Reshaping a minibinder against a GM2 activator-like protein

The starting design is a helical minibinder of 69 residues that finds no convincing place to sit on its target, a ganglioside GM2 activator-like protein from Neoheterodontei. Every structure and outcome here reflects a computed view of the interface, not a lab measurement.

Target: MQHIVCFVAALSLASATLKFQLHECHTQNPILHLSNPHLSADTVHIPGPETGDVDVQILRPVDGSYTLDVHVQTHVLFGFVDVPCISNLGSCSYDLCGILSGQQFNNTHHCPLEIAASSPDFPCACPFDAGNYHLNPTTFQIPELSGLLKWLASGDYKVHFTIKNTRTSEVVACYDVQFTTAADCSGISCLFGRKRVSKRNAFGVAFTVDI

Starting binder: PSLEEAIEMFKNFAKMAGEEVDELLEELKNADDGDKQRKSDIIKMIGFILRARRKNFILLIEDAIRRAQ

The predicted pose of the binder on its target:
Amino acid sequence: MQHIVCFVAALSLASATLKFQLHECHTQNPILHLSNPHLSADTVHIPGPETGDVDVQILRPVDGSYTLDVHVQTHVLFGFVDVPCISNLGSCSYDLCGILSGQQFNNTHHCPLEIAASSPDFPCACPFDAGNYHLNPTTFQIPELSGLLKWLASGDYKVHFTIKNTRTSEVVACYDVQFTTAADCSGISCLFGRKRVSKRNAFGVAFTVDI
Amino acid sequence: PSLEEAIEMFKNFAKMAGEEVDELLEELKNADDGDKQRKSDIIKMIGFILRARRKNFILLIEDAIRRAQ
Repeated sequence: MQHIVCFVAALSLASATLKFQLHECHTQNPILHLSNPHLSADTVHIPGPETGDVDVQILRPVDGSYTLDVHVQTHVLFGFVDVPCISNLGSCSYDLCGILSGQQFNNTHHCPLEIAASSPDFPCACPFDAGNYHLNPTTFQIPELSGLLKWLASGDYKVHFTIKNTRTSEVVACYDVQFTTAADCSGISCLFGRKRVSKRNAFGVAFTVDI
Repeated sequence: PSLEEAIEMFKNFAKMAGEEVDELLEELKNADDGDKQRKSDIIKMIGFILRARRKNFILLIEDAIRRAQ
């Protein structure tokens, strides 16, 4: 009995929800600064609406010369493990202008409709001119994750991302981000016992596991 | 947790991991032969699940052994 109580307490500490935080790491010659980020909740529900805002200072033009490198870790029972790049989600590298404009997703708009409505003066297609910009509170509808991505729908995430000049590899932005996502039990956090887990066996029979 | 409790949790985790990997192996079997990227992604996900479950088990059992001494 006493050992079970100690074990539950240890699991509770290991399962602590990550608050949304954004922290700038050092760069020698930064191209931009992000400040005053706000999310409507520390836990992002998937699917569902999420509202965010941020200030962006662009120190010099951002064009097609840059790569965004993302390294993602997720919390498991005892610490963090790297999340691989799967279907362009996780620890991936992107063309910065491609991801920011949505053009790599066959998007015909320079700016997402949600941003255009909330922040008509906010740049969302390259080239981004130097200046100070504010993304007004903007609500995005986060879609349900499907296929292989369903395994990542719930969890505590730590993200390290850098912006590099693609040719020279000079790092011109560096940030650490953390946040929590929650969905019906289909992600790593559901597998490791922070929530009740609904599972189906190979025959489709549902069962529930507490961890 | 006691060592016996940690062993029972491991057995449950191993059963869950087997079911998860079986589901992904069925997806791999049913993937279009020409879709090499989807097959690669499925294999990466299997590896991720196995690494995550292995890490949890090793740390859980090692902690239980230390507490028993």

Each step changes the baseline, meaning the best binder so far.

With Glu20Gln/Asn56Glu introduced, predicted affinity rises, and this becomes the baseline. The binder now has a defined pose. Gln20, on its first helix, rests against target Trp151 and Ile188 and hydrogen-bonds to the target backbone at Ile188 and Cys190. Glu56, on its second helix, lies against target Val76 and Leu77. An amide can donate hydrogen bonds where a carboxylate cannot, which may help at position 20, though neither change is tested alone.

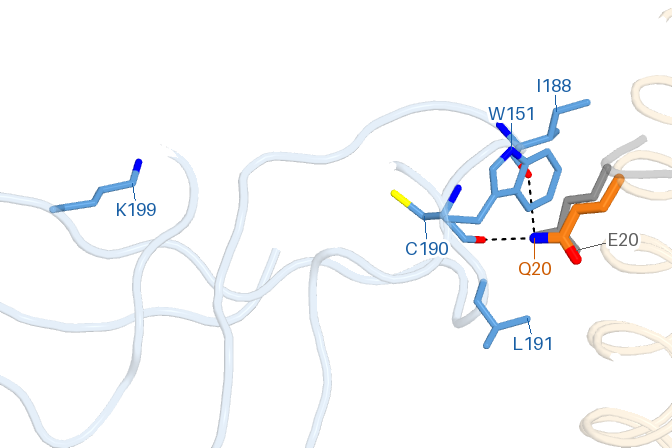
Glu20Gln near target Trp151, Ile188 and Cys190, with the old side chain gray, the new one orange and target residues blue. These views use one predicted model apiece and draw its polar contacts as dashes; the discussion ignores those that don't recur across predictions.

Predicted binding with Gln20Val/Ile49Pro worsens sharply, and no reliable pose remains. Both original residues touch target Trp151. Valine cannot make glutamine's side-chain hydrogen bonds, and proline probably distorts the second helix, so either could be responsible.

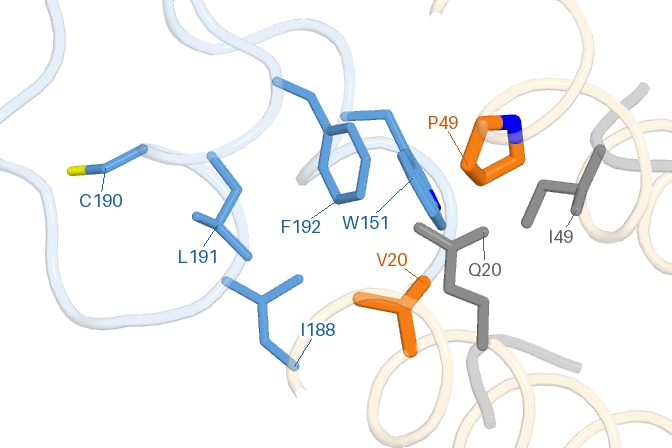
Gln20Val/Ile49Pro with target Trp151, Ile188 and Phe192.

For the Met45Leu/Phe48Gly variant, the modelled interface binds far worse, and its placement becomes uncertain. In the baseline, Met45 meets target Ile86, Leu148 and Trp151, while binder Phe48 covers target Thr74, Val81 through Pro84, Leu152 and Leu191. Glycine would leave that largely nonpolar patch bare and loosen the helix, although the branched leucine may also contribute.

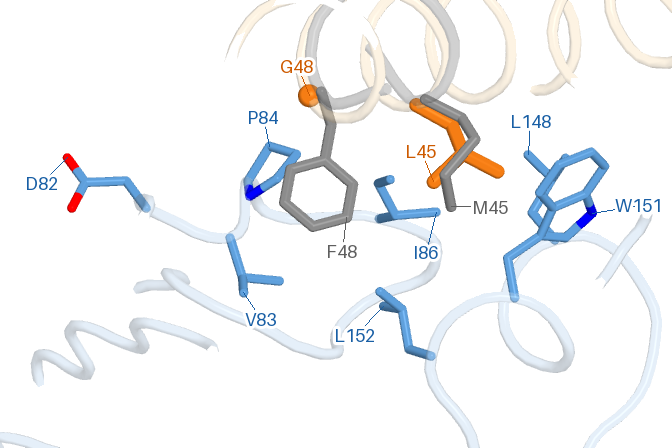
Met45Leu/Phe48Gly laid onto the earlier pose, by target Pro84, Ile86, Trp151 and Leu152.

In the predictions, Ala6Lys appears to boost binding, so it joins the baseline. The alanine, early in the first helix, has no consistent partner, whereas lysine reaches target Phe78, plausibly laying its long hydrocarbon stem against the ring. Binder Met9 and Phe13 also pick up target Leu77, and Phe13 adds target Phe192. In exchange, binder Arg53 loses a hydrogen bond to the target's Leu191 backbone, and binder Lys55 leaves target Val76.

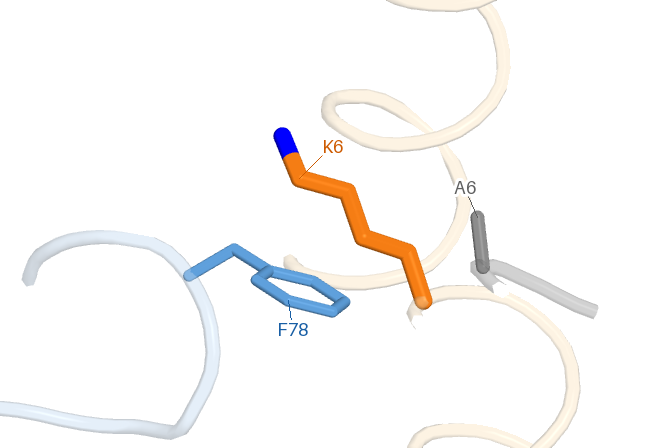
Ala6Lys beside target Phe78, with the old binder laid onto the new pose.

Once Lys6Trp/Leu24Met is made, the binder is expected to grip far more loosely than the baseline does, with no settled pose. Lys6 had been leaning on target Phe78, and binder Leu24, further along the first helix, on target Trp151. Both replacements are hydrophobic, so simply offering greasy side chains to these aromatics seems insufficient.

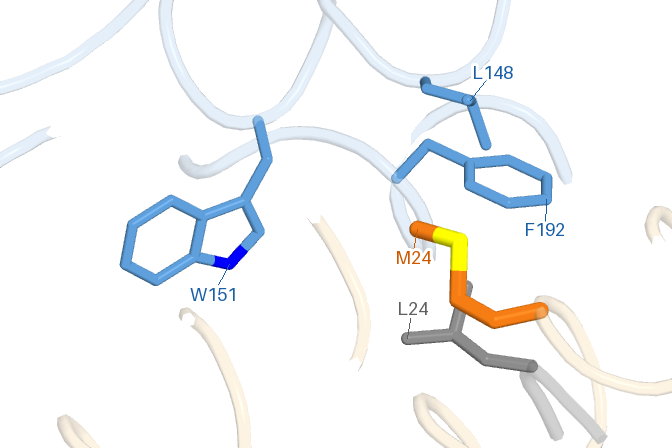
Leu24Met near target Leu148, Trp151 and Phe192.

With Leu24Pro/Arg53Ala introduced, computed affinity falls steeply and the binder cannot be placed with confidence. The changes remove the leucine against target Trp151 and the second-helix arginine against target Phe192. A proline kink, the short reach of alanine or both could explain it.

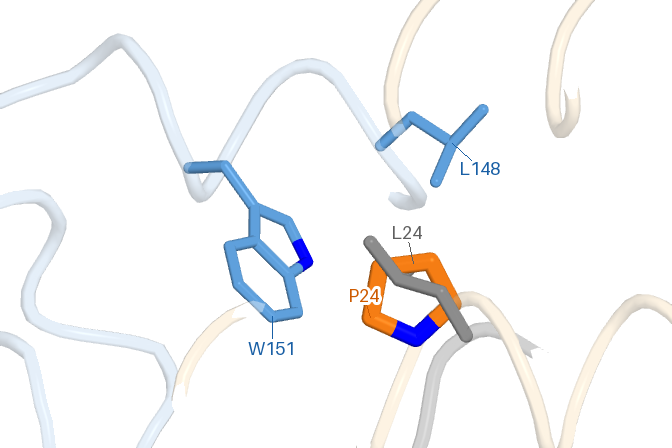
Leu24Pro laid onto the earlier pose, by target Leu148 and Trp151.

Modelled binding with Asp41Phe/Ala52Asp, both on the second helix, worsens greatly, leaving no clear docking arrangement. Asp41 normally touches target Ile86 and hydrogen-bonds to both backbone and side chain of target Ser87, bonds a phenyl ring cannot make. Binder Ala52 sits against target Val81 and Phe192, where a charge is probably costly to bury.

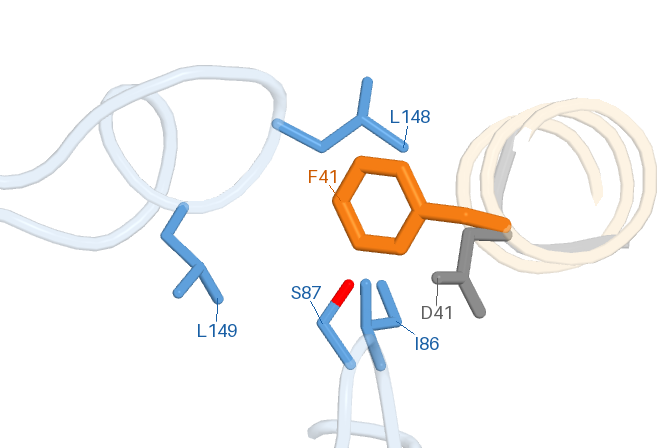
Asp41Phe laid onto the earlier pose, by target Ile86 and Ser87.

For the Met45Tyr variant, the interface is predicted to bind far worse. Methionine contacts target Ile86, Trp151 and Leu152. Tyrosine keeps Ile86 but trades the others for packing and a backbone hydrogen bond at target Leu148. The pose shifts, parting binder Phe13 from target Phe192 and binder Gln20 from target Ile188. The rigid ring seems to fit less well than a flexible chain, at a cost the new bond does not repay.

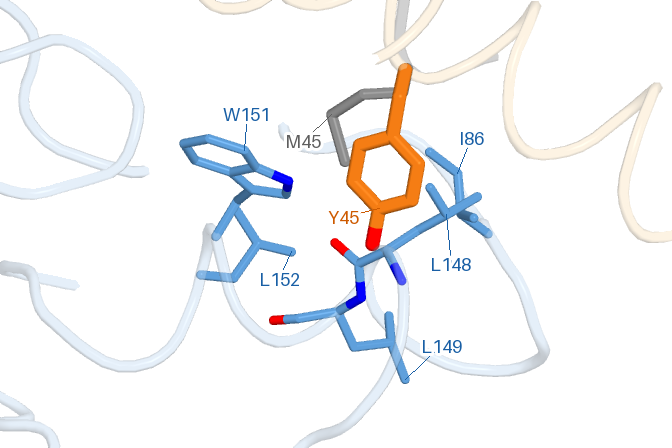
Met45Tyr among target Ile86, Leu148, Trp151 and Leu152.

As modelled, Phe10Leu appears to compromise binding severely, and the pose is no longer dependable. This first-helix phenylalanine only grazes target Leu77 and Phe78, so its contacts do not explain so large a loss.

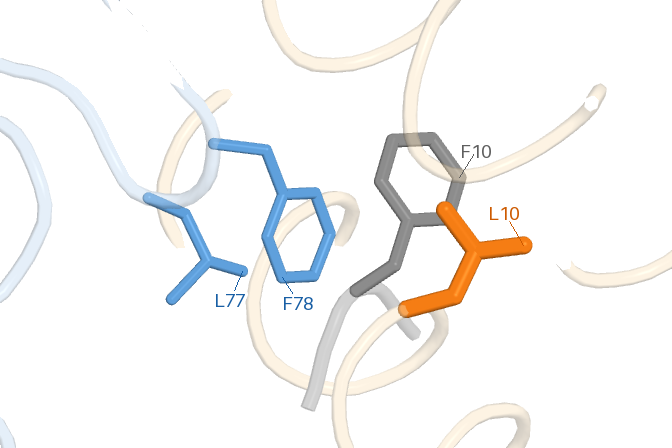
Phe10Leu laid onto the earlier pose, by target Leu77 and Phe78.

Once Ile42Met is made, the predicted grip is much looser than the baseline's, and no convincing pose emerges. Ile42, on the second helix, rests on target Leu148. Methionine is also nonpolar, which suggests that isoleucine's compact, branched shape matters here.

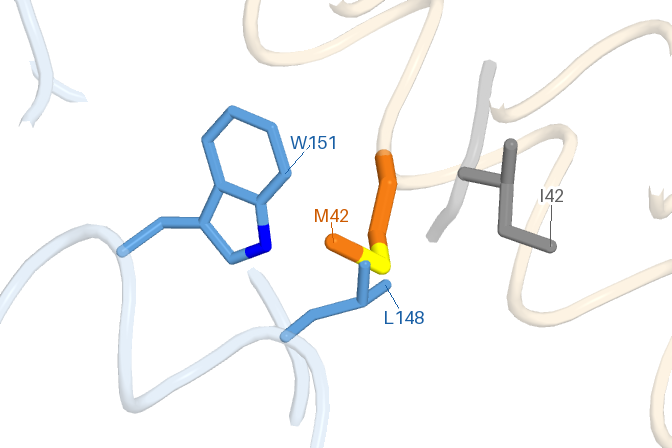
Ile42Met laid onto the earlier pose, by target Leu148 and Trp151.

With Lys44Leu/Arg51Phe introduced on the second helix, expected affinity falls a long way. Leucine keeps lysine's contact with target Ile86 but cannot reproduce its hydrogen bond to the target's Cys85 backbone. Binder Arg51 only brushes target Val81, Asp82 and Pro84, and phenylalanine there finds no lasting partner. Binder Gln20 also loses its bond to target Ile188, and binder Phe48 loses target Thr74 and Asp82. This edge may prefer polar, positive side chains.

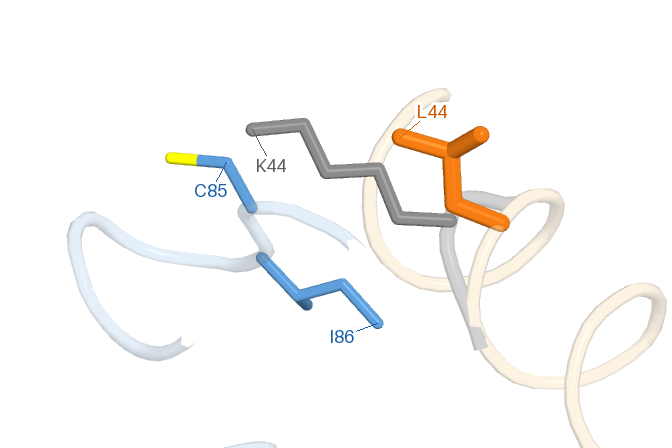
Lys44Leu beside target Cys85 and Ile86.

Predicted binding with Lys44Arg/Glu56Asn improves greatly, making this the baseline. Arg44 preserves the bond to the target's Cys85 backbone and lies against target Pro84 instead of Ile86. Binder position 56 returns to its starting asparagine. Where glutamate bonded to the target backbone at Leu77, asparagine bonds at Val76 and Phe78 while still touching Leu77 and Phe78. An amide that both donates and accepts may suit this exposed backbone, but the credit belongs to the pair.

Elsewhere, binder Met9 gains target Phe78, and binder Phe13 and Ala52 gain target Val76. Phe13 gives up target Gly193, while binder Phe48 and Ala52 let go of target Phe192.

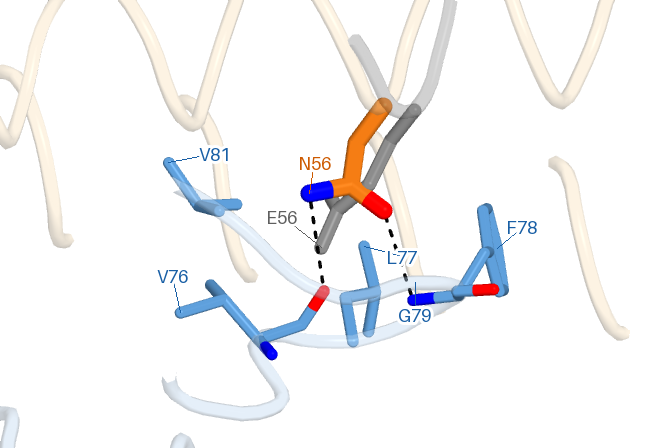
Glu56Asn beside target Val76, Leu77 and Phe78.

For the Lys55Met/Asn56Tyr variant, the computed interface binds far worse and loses its definition. Binder Lys55 touches target Phe80 and bonds to its backbone, next to the bonds made by binder Asn56. Methionine has no side-chain donor and tyrosine is much bulkier than asparagine, so together they probably dismantle this network.

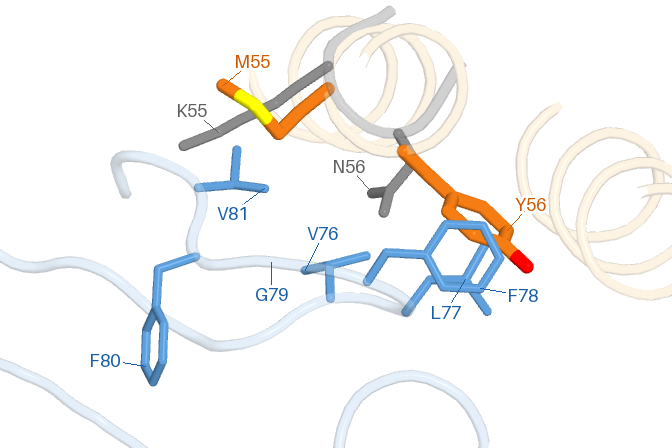
Lys55Met/Asn56Tyr laid onto the earlier pose, along target Val76 through Val81.

According to the modelling, Asn56Thr/Leu60Pro appears to weaken binding badly. Thr56 touches target Leu77 but makes neither of asparagine's backbone bonds. Binder Pro60 still meets target Phe78, as leucine did, yet may bend the second helix. The pose moves, separating binder Lys6 from target Phe78, and binder Phe13 and Ala52 from target Val76.

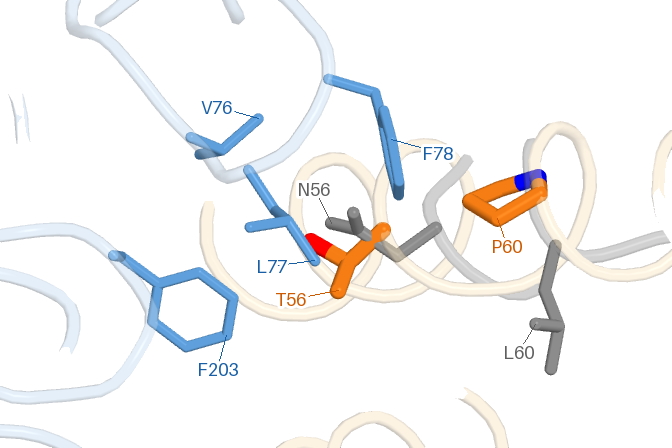
Asn56Thr/Leu60Pro near target Val76, Leu77 and Phe78, with the old binder laid onto the new pose.

Once Lys6Trp is made alone, the binder is predicted to hold on far more loosely than the baseline, without a trustworthy pose. This change can therefore do harm without Leu24Met. Beside target Phe78, alanine is plausibly too short and tryptophan too bulky, while lysine is long, slender and able to leave its charge in water.

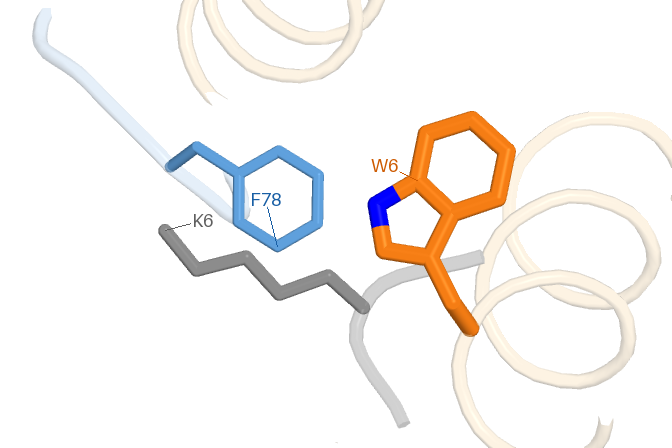
Lys6Trp laid onto the earlier pose, by target Phe78.

The best design overall is Ala6Lys/Glu20Gln/Lys44Arg, which has a confidently modelled interface and is predicted to bind far better than the start.

Final binder: PSLEEKIEMFKNFAKMAGEQVDELLEELKNADDGDKQRKSDIIRMIGFILRARRKNFILLIEDAIRRAQ

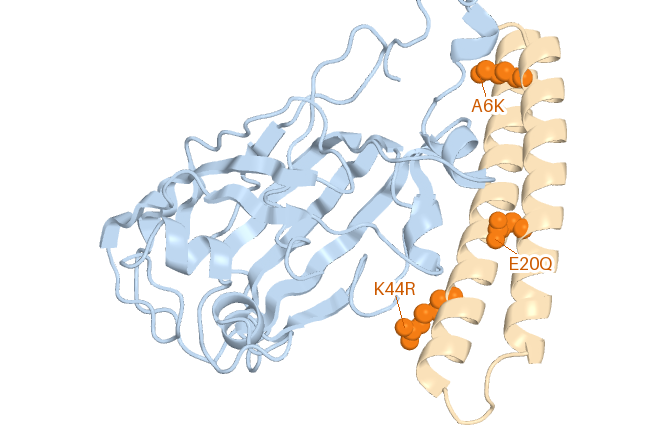
The whole final complex, with the target pale blue, the binder pale orange and the side chains changed by Ala6Lys/Glu20Gln/Lys44Arg as orange spheres.

For this target, the predictions favor a closely fitted hydrophobic center on the binder: a broad aromatic Phe48 over target Val81 through Pro84, a flexible Met45 against target Ile86 and Trp151, and a small Ala52 against target Val76 and Val81. The target's loop residues Leu77 and Phe78 are enclosed by binder Met9, Phe10, Phe13, Leu59 and Leu60, along with a slender Lys6.

Around that center, they favor polar binder side chains that bond to target backbone: Asp41 to Ser87, Arg44 to Cys85, Lys55 to Phe80, and Asn56 to Val76 and Phe78. Binder Gln20 ends up simply resting on target Trp151. They disfavor tryptophan at binder position 6, tyrosine at 45, and even the mild-looking Phe10Leu and Ile42Met. Helix prolines, a charge at 52 and hydrophobic replacements for the hydrogen-bonding residues also look best avoided, though that evidence comes only from paired changes.